# Side-chain requirements for a minibinder against a *Spongiibacter* DUF2796 protein

The target is a DUF2796 domain-containing protein from *Spongiibacter*, and the sequence used here may represent a single domain. The site centres on a group of β-strands and their adjoining loops, approached by a helical minibinder of 68 residues.

Target sequence: MRPAGSRLATRVARYTAYLAIVVCALAGSPLHAQHHRAHVHGVAELQLLQDGEMLSIELRSPALNILGFEHPVEHADYLQAAEQARAKLSDSGSLFRLEGGACQLATVSIDIAGSSNDSAHQRHNDVVASYVYQCKRAGTLQSLSTSIQRVFPSIHSLNVQWVLNHRQGAANINHNQQHIVFK

Starting binder: MSEADRAELVFILKMYAVKFRVKAFRLDREAAGGISDPEERELTEEEARQLDGIADELRREAEEVARR

This is the structural model for those sequences.
């Protein structure tokens, strides 16, 4: 017999439902949605979304731009390239710098698709790096400087899109344009 | 729940909310600009709506937890 009626069961049920929603969403397997992304060699995408004090930056690129090849000759070559890429991607300060916002990096999540032991997925595989910041002065976020093309020279064009609370815009970075002012 | 536990839960909820929002934003932009197959475009748009719905729920829960 439970000693506290249903109060504990109600809280456990609420947290269990919340956890199930998060787990399902993190698994990336909605029951009806199957989707493949279009790939353009030499083009990467950078998307910034700010909601209150939280800022998410997502870098997405075909694996070729990041790893330097579409199809590895050996599985060991793939694992080494993926580890080197993961190290570069984990160092967000070497990739871009935010001016304003008083933003501090909270999490980094890097998905190198096809990093398992099977190269069959290389043709349409993306590298996705997700960076979440907590910005104590979110409204003062002013600009982005990027070194992504220097770190990954196979990226010739970077499409940048942002929604920063009530500001939104887009820019394309080719060659040496490395600075974007958010308007 | 302690004050520290509450603050951590609020942070986690907001963090996942913004992560789902940026994925939804990306999918909407892909559907608007890059997918020629109408069926694939509609599926992509529906996935974006689902991710935004999850983000809304997480954001709403974070605000509720913060008020307790």
């Amino acid at each position: 017999m439970r000693p506290a009626g249903s109060r504990l069961a109600t809280r456990v049920a609420r947290y269990t439902a919340y956890l199930a929603i998060v787990v399902c969403a993190l698994a990336g397997s909605p029951l009806h949605a199957q989707h493949h992304r279009a790939h353009v060699h030499g083009v990467a995408e950078l998307q910034l979304l700010q909601d209150g004090e939280m800022l998410s930056i997502e870098l997405r690129s075909p694996a070729l731009n990041i790893l330097g090849f579409e199809h590895p000759v050996e599985h060991a070559d793939y694992l080494q390239a993926a580890e080197q890429a993961r190290a570069k991607l984990s160092d967000s300060g070497s990739l871009f710098r935010l001016e304003g916002g008083a933003c501090q990096l909270a999490t980094v999540s890097i998905d190198i698709a096809g990093s398992s032991n099977d190269s069959a997925h290389q043709r349409h595989n993306d590298v996705v790096a997700s960076y979440v910041y907590q910005c104590k002065r979110a409204g003062t976020l002013q600009s982005l400087s990027t070194s992504i093309q220097r770190v990954f020279p196979s990226i010739h064009s970077l499409n940048v899109q942002w929604v920063l609370n009530h500001r939104q815009g887009a820019a394309n970075i080719n060659h040496n344009q490395q600075h974007i002012v958010f308007k | 729940m302690s004050e520290a536990d509450r603050a951590e839960l609020v942070f986690i909820l907001k963090m996942y909310a913004v992560k789902f929002r940026v994925k939804a934003f990306r999918l909407d932009r892909e559907a608007a600009g890059g997918i020629s197959d109408p069926e694939e475009r509609e599926l992509t748009e529906e996935e974006a709506r689902q991710l935004d719905g999850i983000a809304d729920e997480l954001r709403r829960e974070a605000e509720e937890v913060a008020r307790r």

All structures and outcomes are computational predictions, and none has been confirmed by experiment. Each trial mutates the current lead, the best binder so far, and is compared with it.

## 1. F11L and I12P

This variant scores below the starting design. Binder Phe11 lies against target Met54, Ala106 and Gln134; the smaller leucine loses Ala106, and the pose shifts. Position 12 makes no steady contact with either side chain, but proline can disrupt the first helix, so either mutation could be responsible.

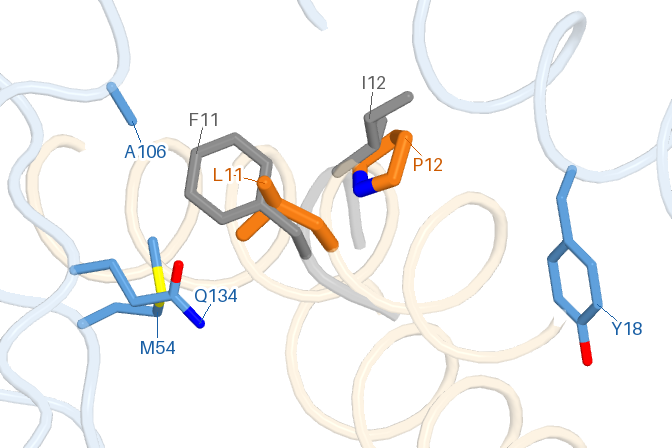
F11L and I12P near target Tyr18, Met54, Ala106 and Gln134, with old side chains gray, new ones orange and target residues blue. Only one of the repeated predictions is pictured each time, with dashes for its possible hydrogen bonds; a bond that most other predictions lack is treated as absent in the text.

## 2. K14F and L58H

The pair scores far below the lead, and no reliable pose is predicted. Binder Lys14 rests on target Met54 and forms a salt bridge with Glu53, which phenylalanine cannot do. Leu58, in the binder's second helix, has no steady target contact, although histidine there might disturb the fold.

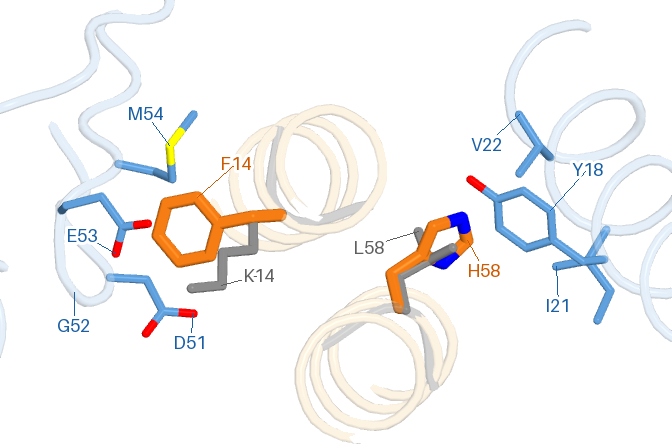
K14F and L58H, laid onto the earlier pose, near target Tyr18, Glu53 and Met54.

## 3. F11Q, K19H and Q50A

Together these score below the lead. Polar Gln11 only grazes target Ala106 and Gln134 and leaves Met54, while His19 gives up the lysine's contact with target Val132. Binder position 50 stays clear of the target. Reduced nonpolar packing along the first helix is a plausible cause.

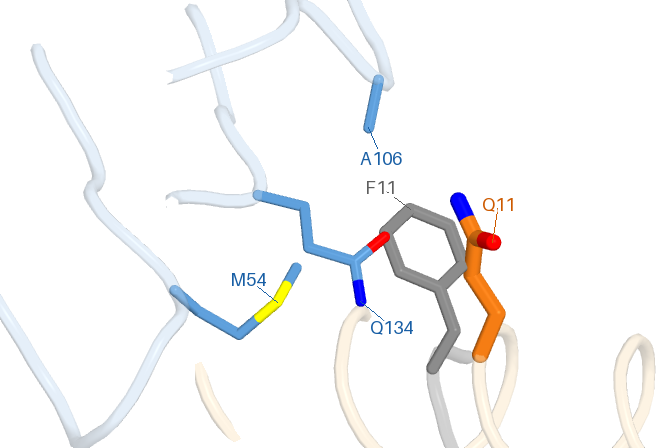
F11Q with target Met54, Ala106 and Gln134.

## 4. F11Y and E30K

The result again falls below the lead, with too uncertain a pose to assign contacts. Tyrosine adds a hydroxyl to the ring that meets target Met54, Ala106 and Gln134. Lysine reverses the charge of binder Glu30, a hydrogen-bond partner of target His35. Their effects cannot be separated.

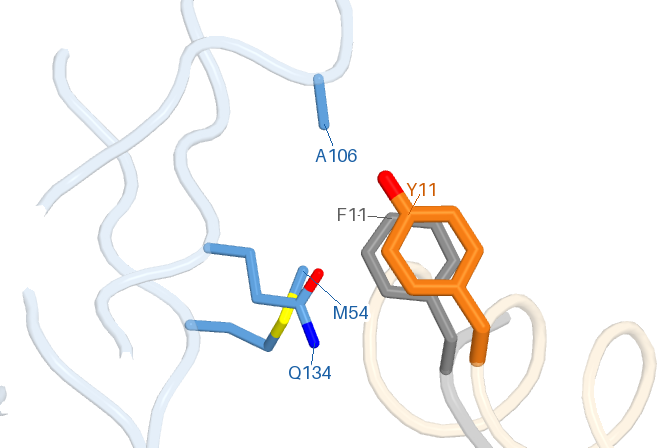
F11Y with target Met54, Ala106 and Gln134.

## 5. M15L

This single mutation scores far above the lead and replaces it. Leucine keeps the methionine's contacts with target Thr107 and Val132 and adds Met54. The pose shifts: binder Arg29 gains a hydrogen bond to target Gln161 and binder Arg59 a salt bridge to target Glu53, while some packing on target Ser56 and Val132 is lost. Branched, less flexible leucine may seat the helix better on this largely nonpolar patch.

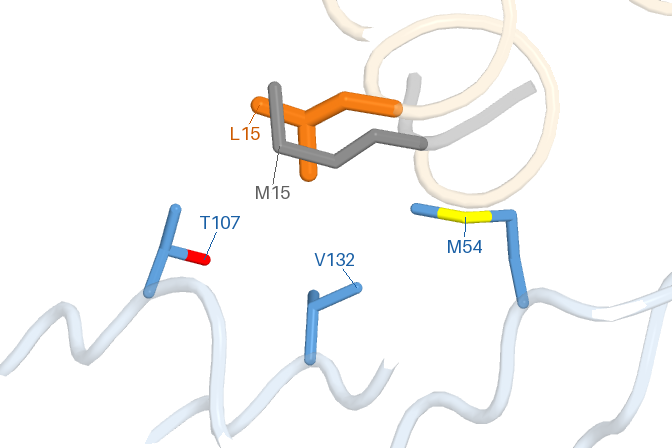
M15L with target Met54, Thr107 and Val132.

## 6. L9F, Y16K and E47Y

The variant scores about level with the lead, which is retained. Binder position 9 loses target Tyr15, and position 16 loses target Val22 and Leu26. Meanwhile, Tyr47 moves from the glutamate's partner, target Pro30, to Ala25, hydrogen-bonding to its backbone, and binder Ile54 gains target Tyr18 and Val22. Gains and losses around the target's helix may cancel.

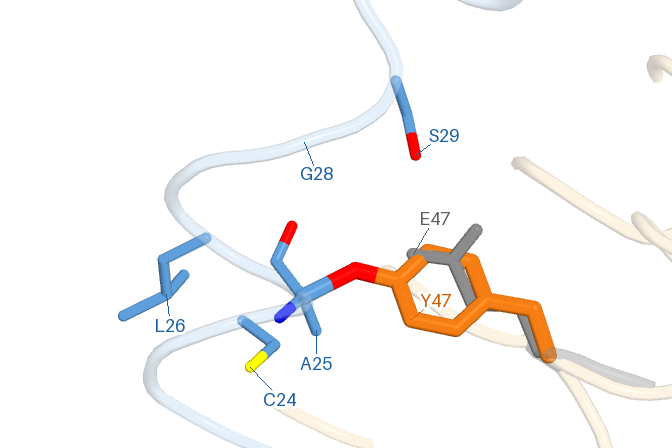
E47Y near target Ala25, Leu26 and Ser29, with the old binder laid onto the new pose.

## 7. V18I and V22M

These mutations score above the lead, and both are carried forward. Binder Ile18 keeps target Met54 and exchanges Asp51 for Leu49, Leu55 and Ser56. Binder Met22 reaches target Gln47, Ser56 and Glu58, where valine met only Leu49. The longer nonpolar side chains probably cover the strands more fully, though neither can be credited alone.

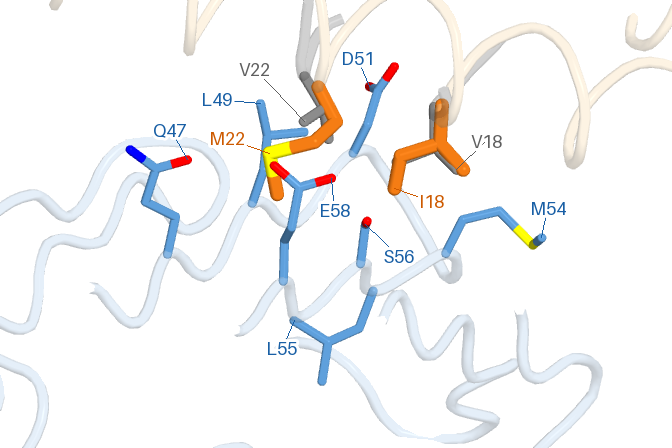
V18I and V22M with target Gln47, Leu49, Met54, Ser56 and Glu58.

## 8. F11V, K14R and L43M

This combination scores below the lead. Binder Val11 retains only a faint contact with target Gln134. Arg14 still meets target Met54 but loses the Glu53 salt bridge, so conserving a charge does not guarantee its pairing. Binder position 43 has no steady target contact before or after.

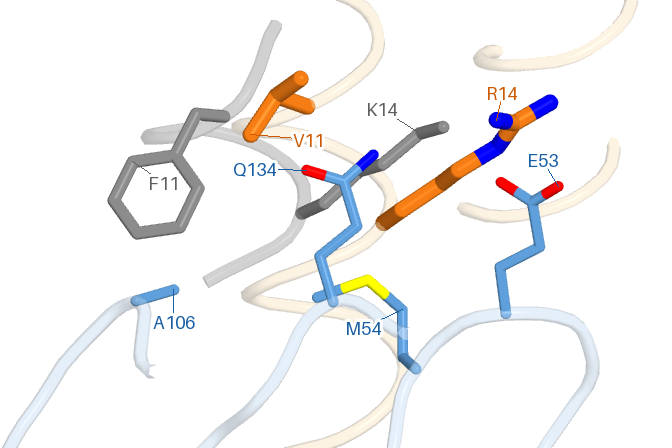
K14R and F11V with target Glu53, Met54, Ala106 and Gln134.

## 9. E57F

The score is essentially unchanged, and the mutation is not kept. Phenylalanine in the second helix settles against target Ile21, which the glutamate only brushed. Although the pairing is chemically reasonable, extra nonpolar contact here brings no clear predicted benefit.

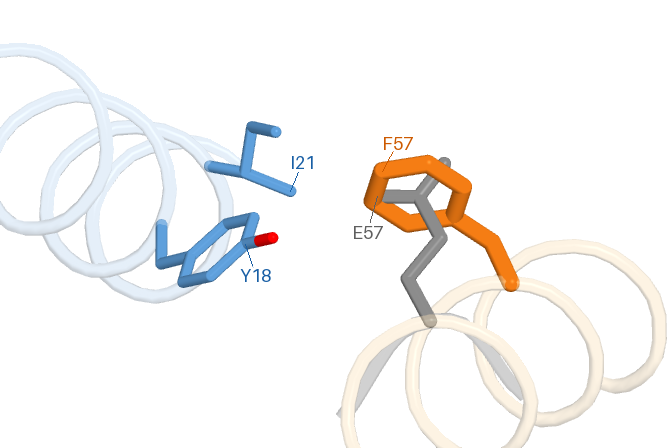
E57F with target Tyr18 and Ile21.

## 10. L9Y and L15P

The variant lands far below the lead. Binder Pro15 touches target Met54 but abandons Thr107 and Val132, and Tyr9 trades target Tyr15 for Arg11. In the shifted pose, binder Phe11 and Lys14 also lose partners. Proline lacks the backbone hydrogen needed for helical hydrogen bonding, making distortion of the first helix a likely contributor.

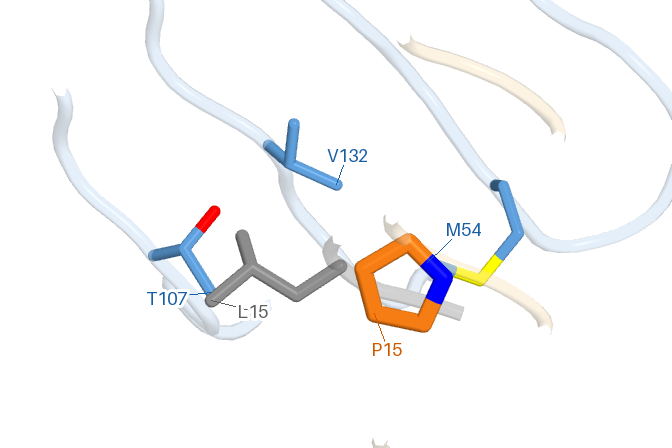
L15P with target Met54, Thr107 and Val132.

## 11. I18F and E61I

These two score far below the lead. Binder Phe18 adds target Asp51 and Val132 to its contacts, but the pose moves, binder Lys14 leaves target Glu53 and Met54, and binder Phe11 leaves target Ala106. The ring may be too bulky to let its neighbours seat. Ile61 also forfeits the glutamate's salt bridge to target Arg14 and its contact with target Tyr18.

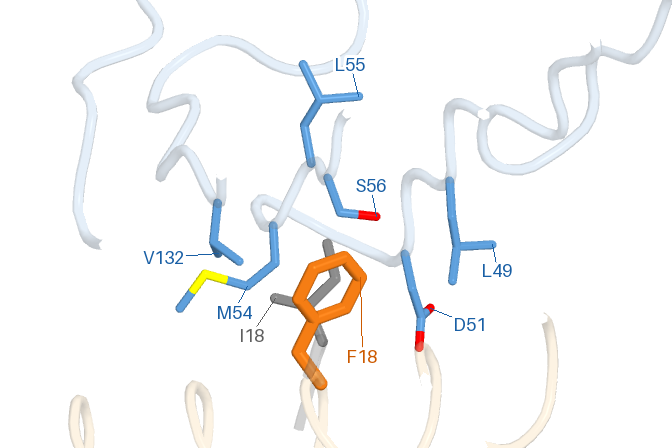
I18F with target Leu49, Asp51, Met54, Leu55, Ser56 and Val132.

## 12. K14Q and M22Q

The double mutant scores below the lead. Neutral Gln14 stays on target Met54 without the salt bridge to Glu53. Gln22 hydrogen-bonds to target Ser56 and Glu58 and meets Leu49, but loses Gln47. The new bonds may not repay the cost of removing water from a polar group, or may be outweighed by the lost charge pair.

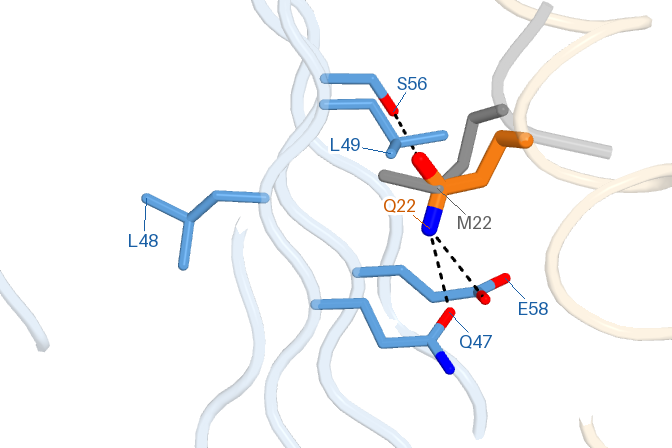
M22Q with target Gln47, Leu49, Ser56 and Glu58.

## 13. E30L, E40P and E57A

This set also scores below the lead. Binder Glu30 and Glu40 lightly touch target His35, and Glu57 lightly touches target Ile21; none of the replacements holds a steady contact. Such marginal losses explain little. Proline in the second helix, or the reduced negative charge, could matter instead.

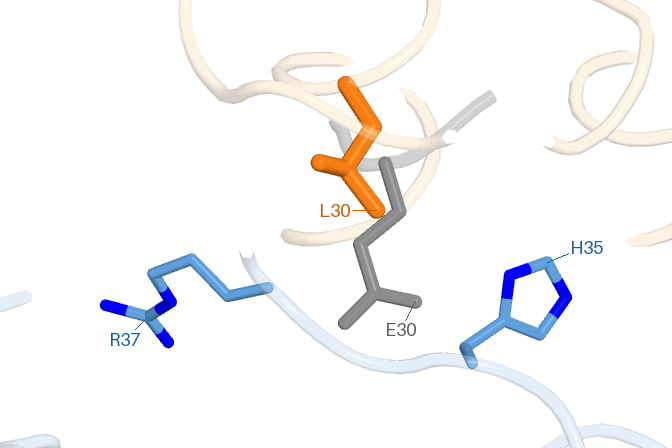
E30L with target His35 and Arg37.

## 14. A7E, L9D and R29L

The variant scores above the lead and takes its place with all three mutations. Binder Asp9 forms a salt bridge with target Arg14, replacing the leucine's contact with Tyr15, while Glu7 has no steady partner. Binder Leu29 gives up a salt bridge to target Glu45 and a hydrogen bond to Gln161, and lies against Gln47 and Gln161. As the pose shifts, binder Glu8 pairs with target Arg11, and binder Ile18 and Phe25 gain target Val132 and Gln161, respectively. Both charge complementarity and broader packing may contribute.

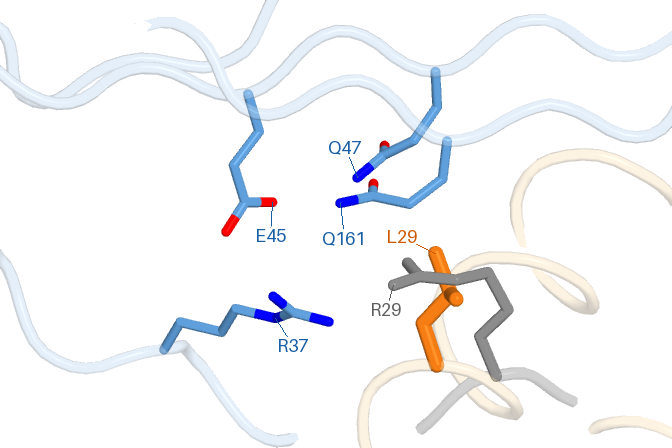
R29L with target Arg37, Glu45, Gln47 and Gln161.

## 15. M22V and R59K

The pair scores below the lead. Binder Met22 spans target Gln47, Leu48, Ser56 and Glu58, whereas valine only skims the strands, and binder Ile18 and Phe25 lose contacts too. Lys59 stays on target Asp51 and even gains a salt bridge, which suggests that the shorter side chain at 22 is the main liability.

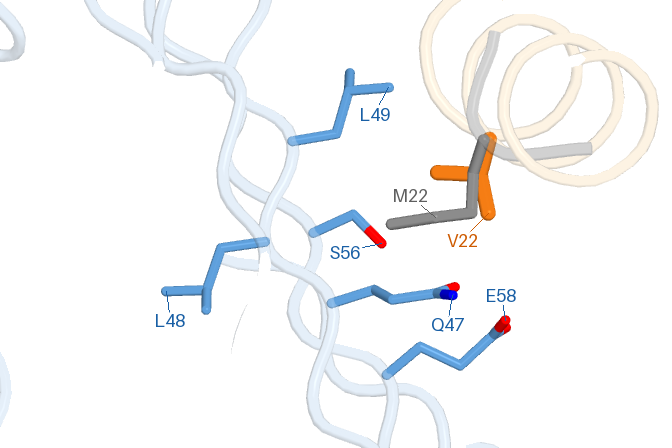
M22V with target Gln47, Leu48, Leu49, Ser56 and Glu58.

## 16. D9L, F11R and I18L

The score drops far below that of the lead. Binder Leu9 loses the salt bridge to target Arg14, and Arg11 holds none of the phenylalanine's contacts. Binder Leu18 keeps target Met54, Ser56 and Val132 but loses Leu49, Asp51 and Leu55, perhaps because it branches farther from the backbone than isoleucine. With all three positions losing contacts, the decline cannot be assigned to one.

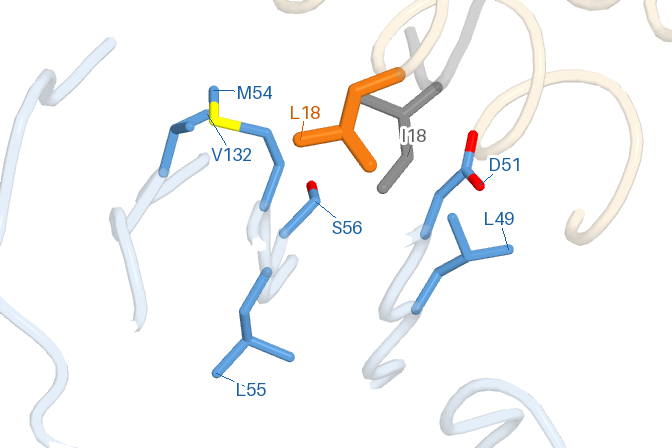
I18L with target Leu49, Asp51, Met54, Leu55, Ser56 and Val132.

## 17. D9P and M22D

This variant scores far below the lead. Binder Asp22 loses the methionine's packing and places a negative charge near target Glu58, where repulsion is expected. Pro9 removes the salt bridge to target Arg14 and may strain the helix; the pairing of binder Glu8 with target Arg11 also disappears.

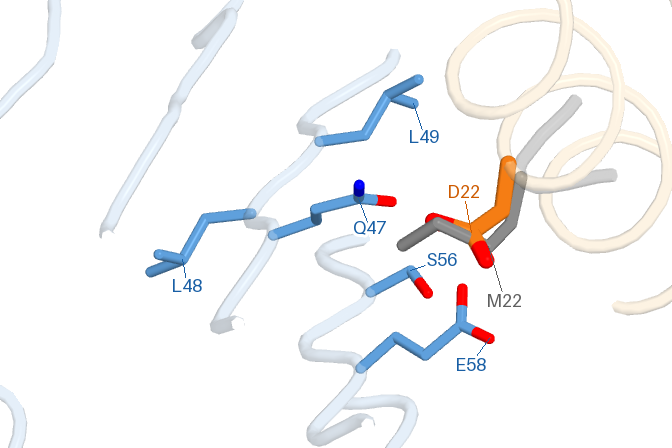
M22D with target Gln47, Leu48, Ser56 and Glu58.

## The resulting design

The best design comes from trial 14 and carries A7E, L9D, M15L, V18I, V22M and R29L. It scores far above the starting design, with a confidently predicted interface.

Final binder: MSEADREEDVFILKLYAIKFRMKAFRLDLEAAGGISDPEERELTEEEARQLDGIADELRREAEEVARR

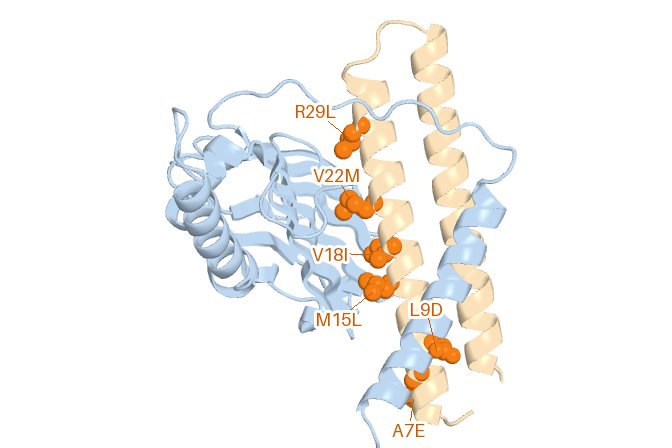
The final complex, with the target pale blue, the binder pale orange and side chains that differ from the start as orange spheres.

## What the predictions favor

The predictions favor a nonpolar stripe along the binder's first helix, laid across the target's strands. Leucine at 15, against target Val132, has the clearest support because it was tested alone. Phenylalanine at 11 covers target Met54, Ala106, Thr107 and Gln134, and every variant replacing it scores lower, though always with other mutations present. Position 18 appears to suit isoleucine, near target Leu49 and Met54, and position 22 a long, uncharged methionine reaching from target Gln47 to Glu58. Binder Phe25, never varied, and Leu29 continue the stripe to target Gln161.

Complementary charges border this stripe. Binder Lys14 and the untested Arg21 pair with target Glu53 and Asp51, while binder Glu8 and Asp9 meet target Arg11 and Arg14. The second helix adds contacts, but no variant altering it scores above its lead.

The changes to avoid, judging mostly from combined mutations, are proline within the helices, replacement of Phe11 or Lys14, phenylalanine or leucine at 18, and short or polar side chains at 22, especially an acidic one facing target Glu58.